# Binder design against UPF0125 protein EV698_0677

Target, UPF0125 protein EV698_0677: MVNKPMITVEVAYALPSDQRLISLDLPSGATAREAIQQSGLLAEFPGLDPAESGIGIFSQPVDLDTALNDGDRVEIYRPLQIDPKAQRRARARTQRESRQG

Starting binder, an 89-residue minibinder and the first parent sequence: MRRRLTRLERRAIRALRRLSKRIDKVERKRERATSRRERRRLERLLRPAIFQYENGASSLAKYARQGDQRKIRKVLRRLRRMIRKLEKQ

All structures and all changes in binding described here were computed, not measured.

## The middle of helix 2

The first step made one replacement in the binder's helix 2, p.Phe51Tyr. It ranked far worse, so the parent sequence stayed as it was. Phe51 had lain against Ala12, Ala14, Glu75 and Tyr77 of the target, a mostly strand-borne surface. With tyrosine the model did not settle on a reliable arrangement, so no new contacts could be read. The two side chains differ only by a hydroxyl, and a likely reason is that this extra polar group was poorly tolerated where the phenyl ring had been packed.

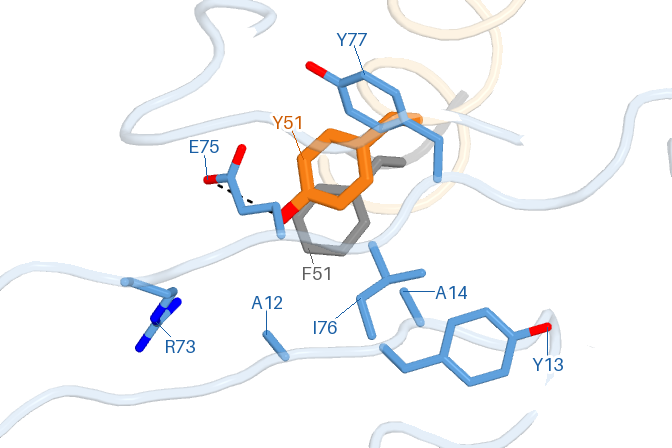
Close-up of p.Phe51Tyr, with the old side chain in gray, the new one in orange and target residues, including Ala12, Ala14, Glu75 and Tyr77, in blue. Dashes in these pictures mark polar contacts in a single prediction; some don't hold up in repeat predictions, and the text doesn't count them.

The next step, p.Arg47Phe, changed a residue one helical turn earlier. It ranked worse, and the parent sequence was kept. Arg47's side chain had hydrogen-bonded to the target's backbone at Glu52 and Ser53, while also resting on Ser53, Tyr77 and Leu80. No dependable pose emerged for the phenylalanine. It could offer hydrophobic surface but no hydrogen bonds, which probably left the backbone at Glu52 and Ser53 without its partner.

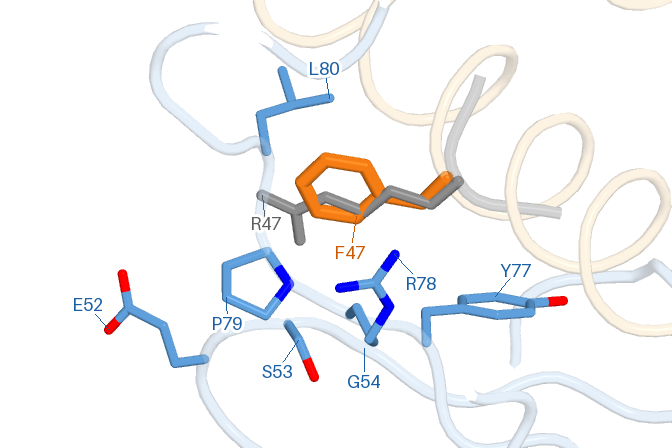
Close-up of p.Arg47Phe, with target residues including Glu52, Ser53, Tyr77 and Leu80.

Three replacements came together in the following step: p.Arg3Gln + p.Arg47Ala + p.Pro48Leu. The combination ranked far worse and was not carried forward. Arg3, in the loop before helix 1, had no lasting contact with the target. Arg47 held the contacts just described, and its neighbor Pro48 sat against Ser59, Pro61 and Tyr77 of the target. The new arrangement was too uncertain to interpret. Alanine is too short to replace arginine's reach, which may have contributed, but the step cannot separate that loss from the change at Pro48.

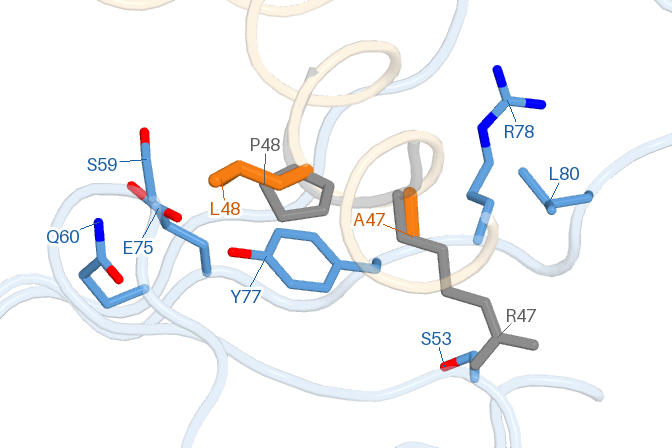
Close-up of p.Arg47Ala and p.Pro48Leu, laid onto the earlier design's pose, with target residues including Ser53, Ser59, Tyr77 and Leu80.

## The N-terminal loop, helix 1 and helix 2

Arg3 was then changed alone, as p.Arg3Trp. This ranked worse, and the parent sequence remained in place. Neither the arginine nor the tryptophan made a steady contact with the target. The differences appeared in helix 2, where Glu54 lost its packing on target Pro16, Asn55 its hydrogen bond to Gln19, and Ser58 its packing on Gln19. Those losses fit the lower rank, but the contacts do not show how a change at position 3 would cause them.

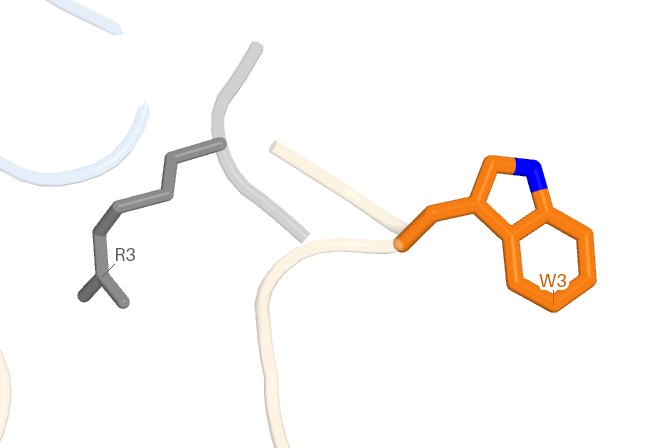
Close-up of p.Arg3Trp, with the old binder laid onto the new pose and no target residue near enough to be drawn.

The next step paired p.Pro48Glu + p.Ser59Leu, both in helix 2. It ranked far worse, leaving the parent sequence unchanged. Pro48 had been in contact with Ser59, Pro61 and Tyr77 of the target, and the binder's own Ser59 had hydrogen-bonded to target Gln19. The modelled complex was not reliable enough to show what replaced these contacts. One plausible cause is that the pair put a charge where a compact nonpolar residue had packed and removed a polar group facing Gln19; their separate effects are unknown.

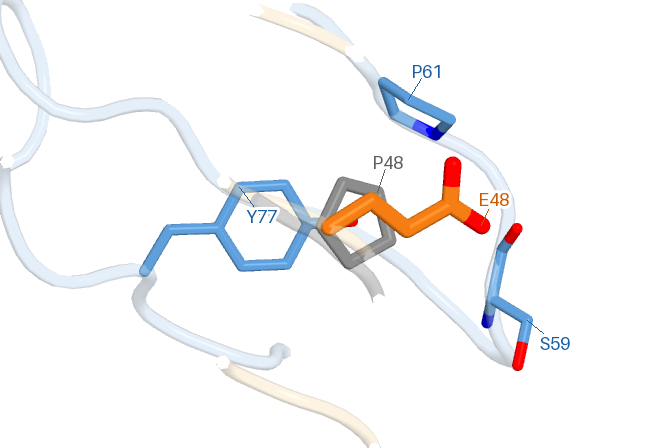
Close-up of p.Pro48Glu, with target residues Ser59, Pro61 and Tyr77.

Another combination followed: p.Arg2Glu + p.Asp24Trp + p.Arg47Glu. It too ranked far worse, and the parent sequence stood. Arg2 had only grazed target Arg99. Asp24, in helix 1, had formed a salt bridge with target Arg88, and Arg47 had made its backbone hydrogen bonds to Glu52 and Ser53. No trustworthy contacts could be assigned to the new residues. Tryptophan cannot form the salt bridge, and glutamate reverses the charge at position 47, so either could have hurt.

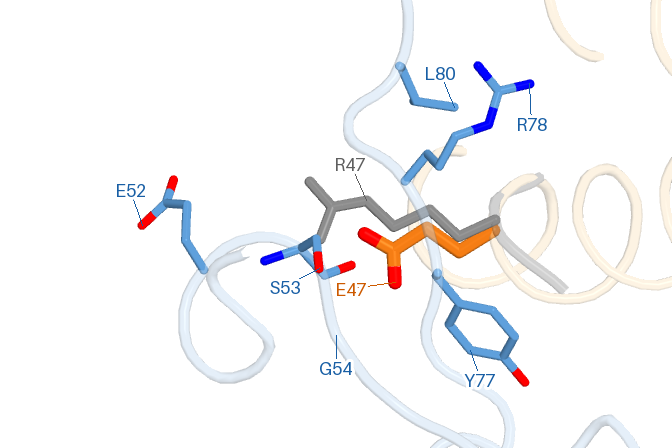
Close-up of p.Arg47Glu, laid onto the earlier design's pose, with target residues including Glu52, Ser53, Tyr77 and Leu80.

## The second half of helix 2

This step combined p.Arg2Lys + p.Glu54Asp + p.Ser58Asn. It ranked better, and all three replacements passed into the parent sequence. Lys2 had no steady target contact. At position 54, the salt bridge with target Arg78 survived the switch to aspartate, while packing moved from Pro16 to Ala14 and Leu15. Ser58 had only packed on Gln19; Asn58 packed on Asp18 and Gln19, and its side chain hydrogen-bonded to the backbone of Leu15 and Asp18. Asparagine's amide, able to make more hydrogen bonds than serine's hydroxyl, may explain part of the gain, though the three changes were never tested apart.

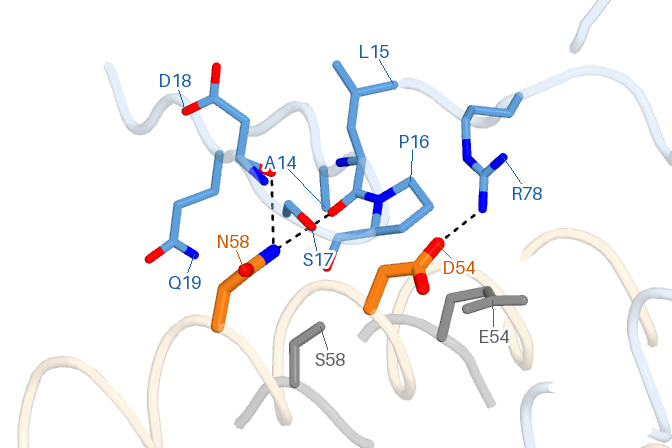
Close-up of p.Glu54Asp and p.Ser58Asn, with target residues including Ala14, Leu15, Asp18, Gln19 and Arg78.

On this new parent sequence, the next step made p.Arg18Val + p.Ile50Val + p.Asp54His. It ranked far worse and was dropped. Arg18, in helix 1, had no steady contact, and Ile50 came only marginally near Arg78, Leu80 and Arg91 of the target. Asp54 had the larger role, with its salt bridge to target Arg78 and its packing on Ala14 and Leu15. The model gave no dependable pose. Losing aspartate's negative charge beside an arginine is a reasonable suspect, not an isolated cause.

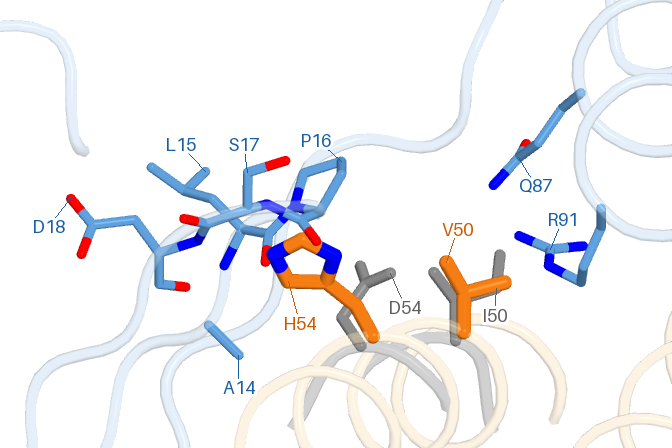
Close-up of p.Asp54His and p.Ile50Val, laid onto the earlier design's pose, with target residues including Ala14, Leu15 and Arg91.

The step p.Arg44Met changed a residue near the start of helix 2. It ranked about level with the parent sequence, which was retained. Arginine and methionine both lay against target Pro61. The pose shifted a little, bringing the binder's Arg30 onto Leu80 and giving Lys85 a hydrogen bond to Gln60, without a net predicted benefit. Contact with a proline does not require a charge, which may be why methionine served about as well.

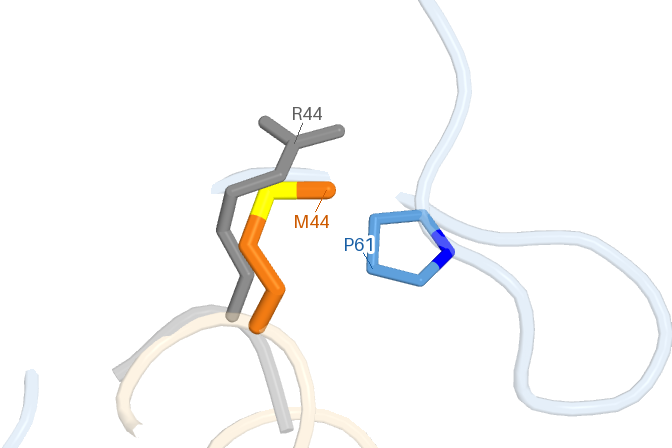
Close-up of p.Arg44Met, with target residue Pro61.

Next came p.Leu16His + p.Asn55Asp, one replacement in helix 1 and one in helix 2. The result was about even, and the parent sequence was kept. Position 16 had no steady target contact before or after. Asp55 preserved the hydrogen bond to target Gln19 and added a salt bridge with Arg73. That extra attraction did not show up as a better rank, and the contacts do not say whether the change at position 16 offset it.

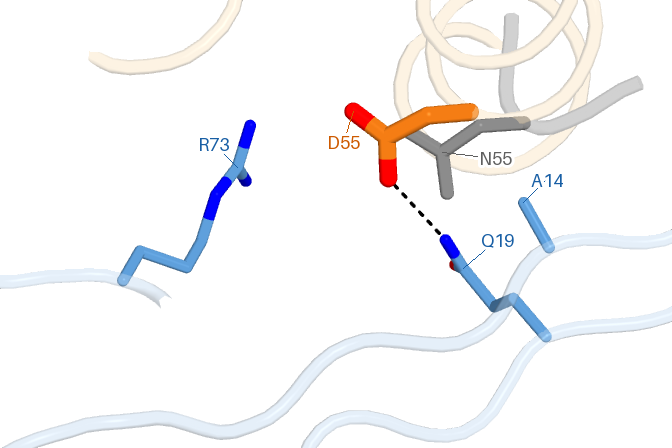
Close-up of p.Asn55Asp, with target residues Ala14, Gln19 and Arg73.

## Helices 1, 2 and 3 together

The next step spanned two helices: p.Phe51Leu + p.Gln52Leu + p.Arg78Glu. It ranked far worse, and the parent sequence was unchanged. Phe51 had been packed among Ala12, Tyr13, Ala14, Glu75 and Tyr77. Gln52 had hydrogen-bonded to Ser59 and Glu75, and the binder's Arg78, in helix 3, lay close to the like-charged Arg73 of the target. The resulting pose was unreliable. Leucine lacks both phenylalanine's aromatic ring and glutamine's hydrogen-bonding amide, so the two leucines are plausible culprits, but the step does not divide the blame.

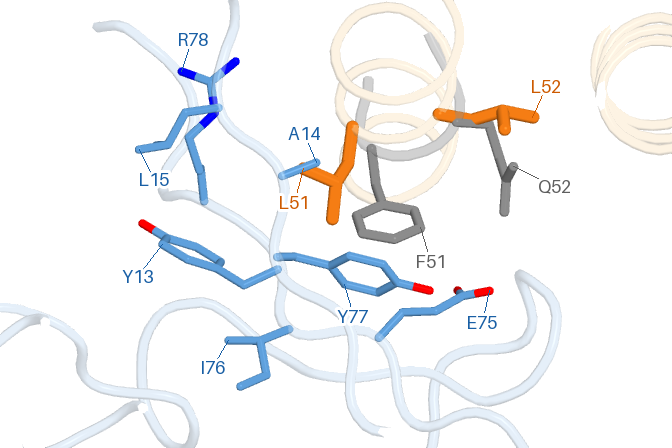
Close-up of p.Phe51Leu and p.Gln52Leu, laid onto the earlier design's pose, with target residues including Ala14, Glu75 and Tyr77.

Then p.Ser20Asn + p.Glu27Ala + p.Asn55Ile were made together. They ranked about the same as the parent sequence and were not carried forward. Ser20 and Glu27, in helix 1, had made only slight contact with the target's helix, and their replacements made none that lasted. Ile55 gave up the hydrogen bond to Gln19 for light contact with Ala12, Ala14, Gln19, Leu21 and Arg73, and the pose shifted. The new nonpolar contact may have roughly compensated for the lost hydrogen bond.

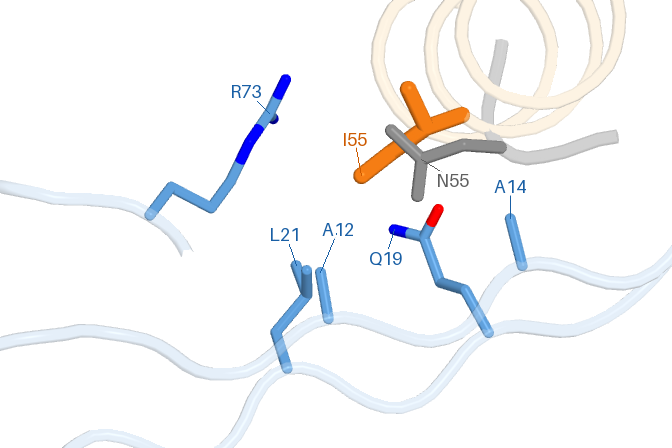
Close-up of p.Asn55Ile, with target residues Ala12, Ala14, Gln19, Leu21 and Arg73.

The step after that joined p.Asp24Ala + p.Arg30Lys + p.Asp54Ser. It ranked far worse, so the parent sequence was retained. In that parent, Asp24 only lightly met target Arg91 and Arg30 only lightly met Leu80, whereas Asp54 held the salt bridge with target Arg78. No new pose could be trusted. As with histidine earlier, serine at position 54 lacks aspartate's negative charge, which probably mattered, though again other residues had changed too.

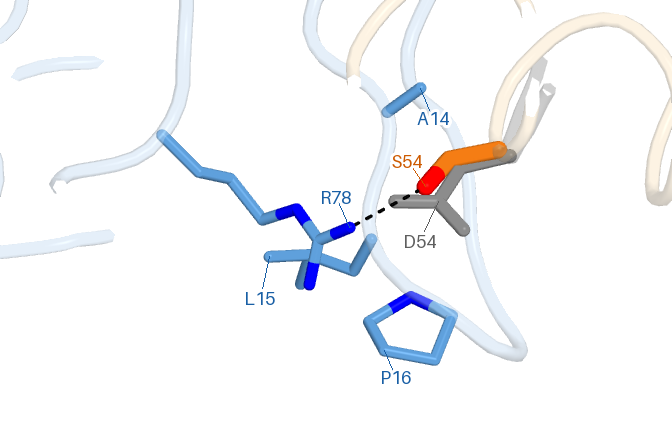
Close-up of p.Asp54Ser, with target residues Ala14, Leu15, Pro16 and Arg78.

## Around target Gln19 and along helix 1

A single replacement, p.Ser59Thr, came next near the end of helix 2. It ranked about the same, and the parent sequence was kept. Serine's hydrogen bond to target Gln19 gave way to a faint contact. Threonine keeps the hydroxyl and adds only a methyl group, so a small effect is unsurprising.

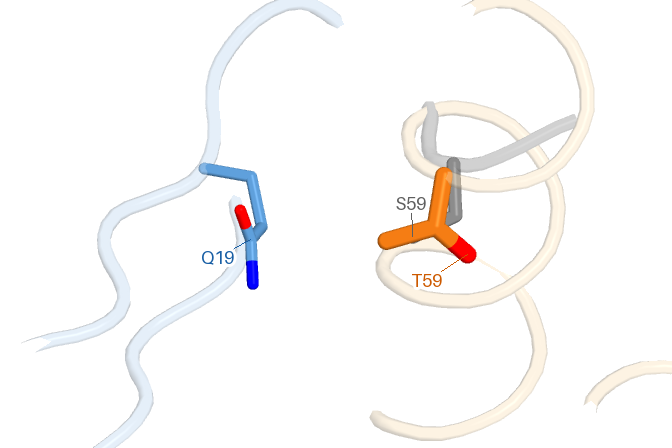
Close-up of p.Ser59Thr, with target residue Gln19.

In helix 1, p.Ile23Phe was tried alone. It ranked worse and was set aside. Ile23 had rested on target Arg91; Phe23 rested on Pro84 instead, and the whole pose shifted. The bulkier ring may have been unable to fit without that displacement.

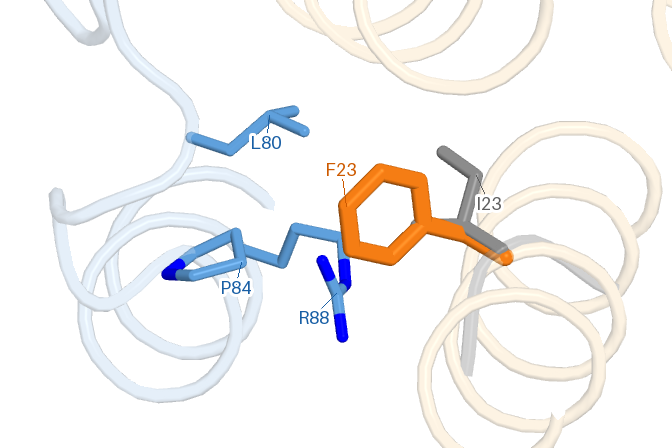
Close-up of p.Ile23Phe, with the old binder laid onto the new pose and target residues Leu80, Pro84 and Arg88.

Position 16 was revisited with p.Leu16Asp. This ranked worse, and the parent sequence stayed. Neither side chain had a steady target contact. The pose shifted, with Asp24 gaining a salt bridge to Arg88 and Tyr53 packing on the same arginine, while Gln52 lost its hydrogen bond to target Ser59. With gains and losses on both sides, the contacts do not account for the drop.

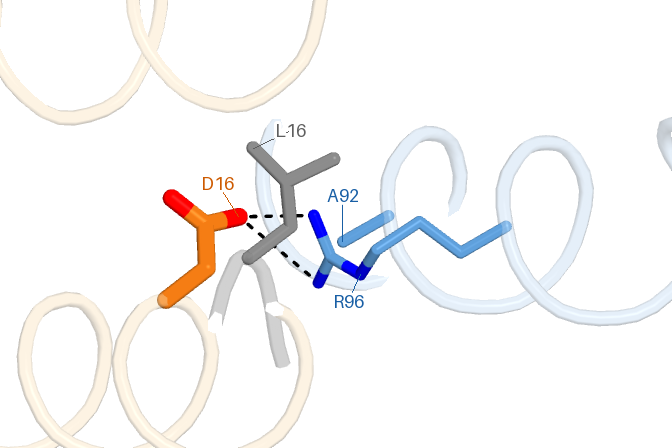
Close-up of p.Leu16Asp, with target residues Ala92 and Arg96.

The step p.Asn55Phe returned to the middle of the strand-facing surface. It ranked better and became part of the parent sequence. Asn55 had offered a hydrogen bond to Gln19; Phe55 instead packed on Ala12, Ala14, Gln19 and Arg73. The larger aromatic surface probably more than repaid the lost hydrogen bond, whereas the smaller isoleucine had made only light contact there.

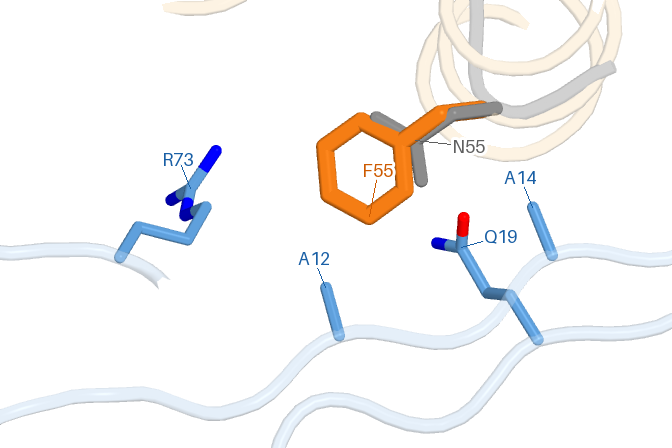
Close-up of p.Asn55Phe, with target residues Ala12, Ala14, Gln19 and Arg73.

On that background, p.Ser59Gln + p.Arg78Glu were introduced together. The pair ranked better, and both replacements were carried forward. Ser59 had barely reached target Gln19, while Gln59 both hydrogen-bonded to it and packed on it. In helix 3, Glu78 turned a nearby like charge into a salt bridge with target Arg73. Longer reach and opposite charge each offer a sensible explanation, but their shares were not separated.

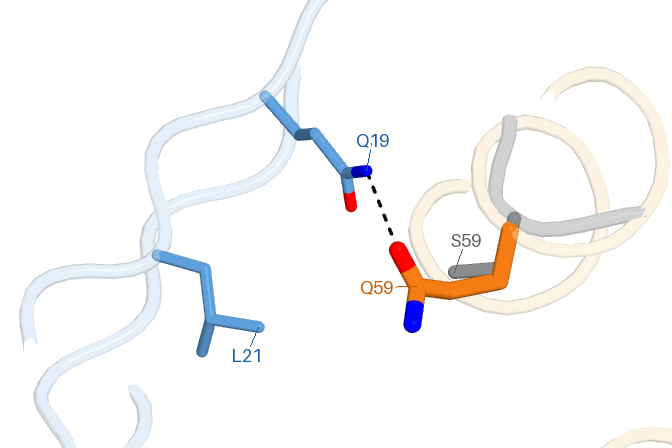
Close-up of p.Ser59Gln, with the old binder laid onto the new pose and target residues Gln19 and Leu21.

The last parent sequence was the best overall and ranked far better than the starting binder. It carried p.Arg2Lys + p.Glu54Asp + p.Asn55Phe + p.Ser58Asn + p.Ser59Gln + p.Arg78Glu, and its modelled interface was confident.

Final binder: MKRRLTRLERRAIRALRRLSKRIDKVERKRERATSRRERRRLERLLRPAIFQYDFGANQLAKYARQGDQRKIRKVLRELRRMIRKLEKQ

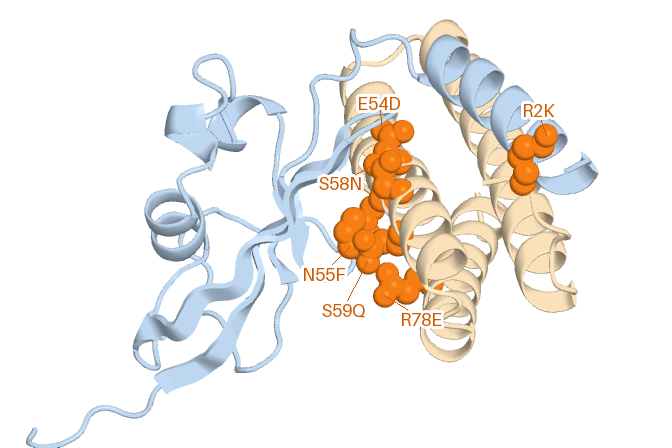
The whole final complex, with the target in pale blue, the binder in pale orange and the side chains that differ from the start as orange spheres.

## What this target wants from a binder

The predictions favor a binder whose helix 2 carries most of the interface. At position 51, phenylalanine against Ala12, Ala14, Glu75 and Tyr77 was the best choice seen; tyrosine alone was far worse, and leucine failed only in company. Position 55 favored a large aromatic side chain, while asparagine, aspartate and isoleucine appeared in designs that ranked lower.

Position 47 favored arginine, whose side chain reached the backbone of Glu52 and Ser53. Phenylalanine was worse on its own, and alanine and glutamate appeared only in failed combinations. Proline at 48 is worth keeping, although the evidence against leucine and glutamate there is similarly mixed.

Near target Arg78, position 54 favored a negative charge, with aspartate the version carried forward; histidine and serine both came in losing groups. Asparagine at 58 and glutamine at 59 supplied polar contacts around Asp18 and Gln19. Threonine at 59 made little difference, and leucine there was tested only beside a change at Pro48. Glutamate at 78 suited target Arg73 in the final design, despite its presence in one failed combination.

In helix 1, Asp24 paired with target Arg88 in the final model and is a sensible residue to retain, though its replacements were never tested alone. Ile23 was preferred to phenylalanine. Even positions without steady target contact called for care: tryptophan at 3 and aspartate at 16 each ranked worse. Overall, the predictions favor aromatic packing on the strands, negative charges facing the target's arginines, and polar side chains near Gln19, and they advise against disturbing Phe51 or Arg47.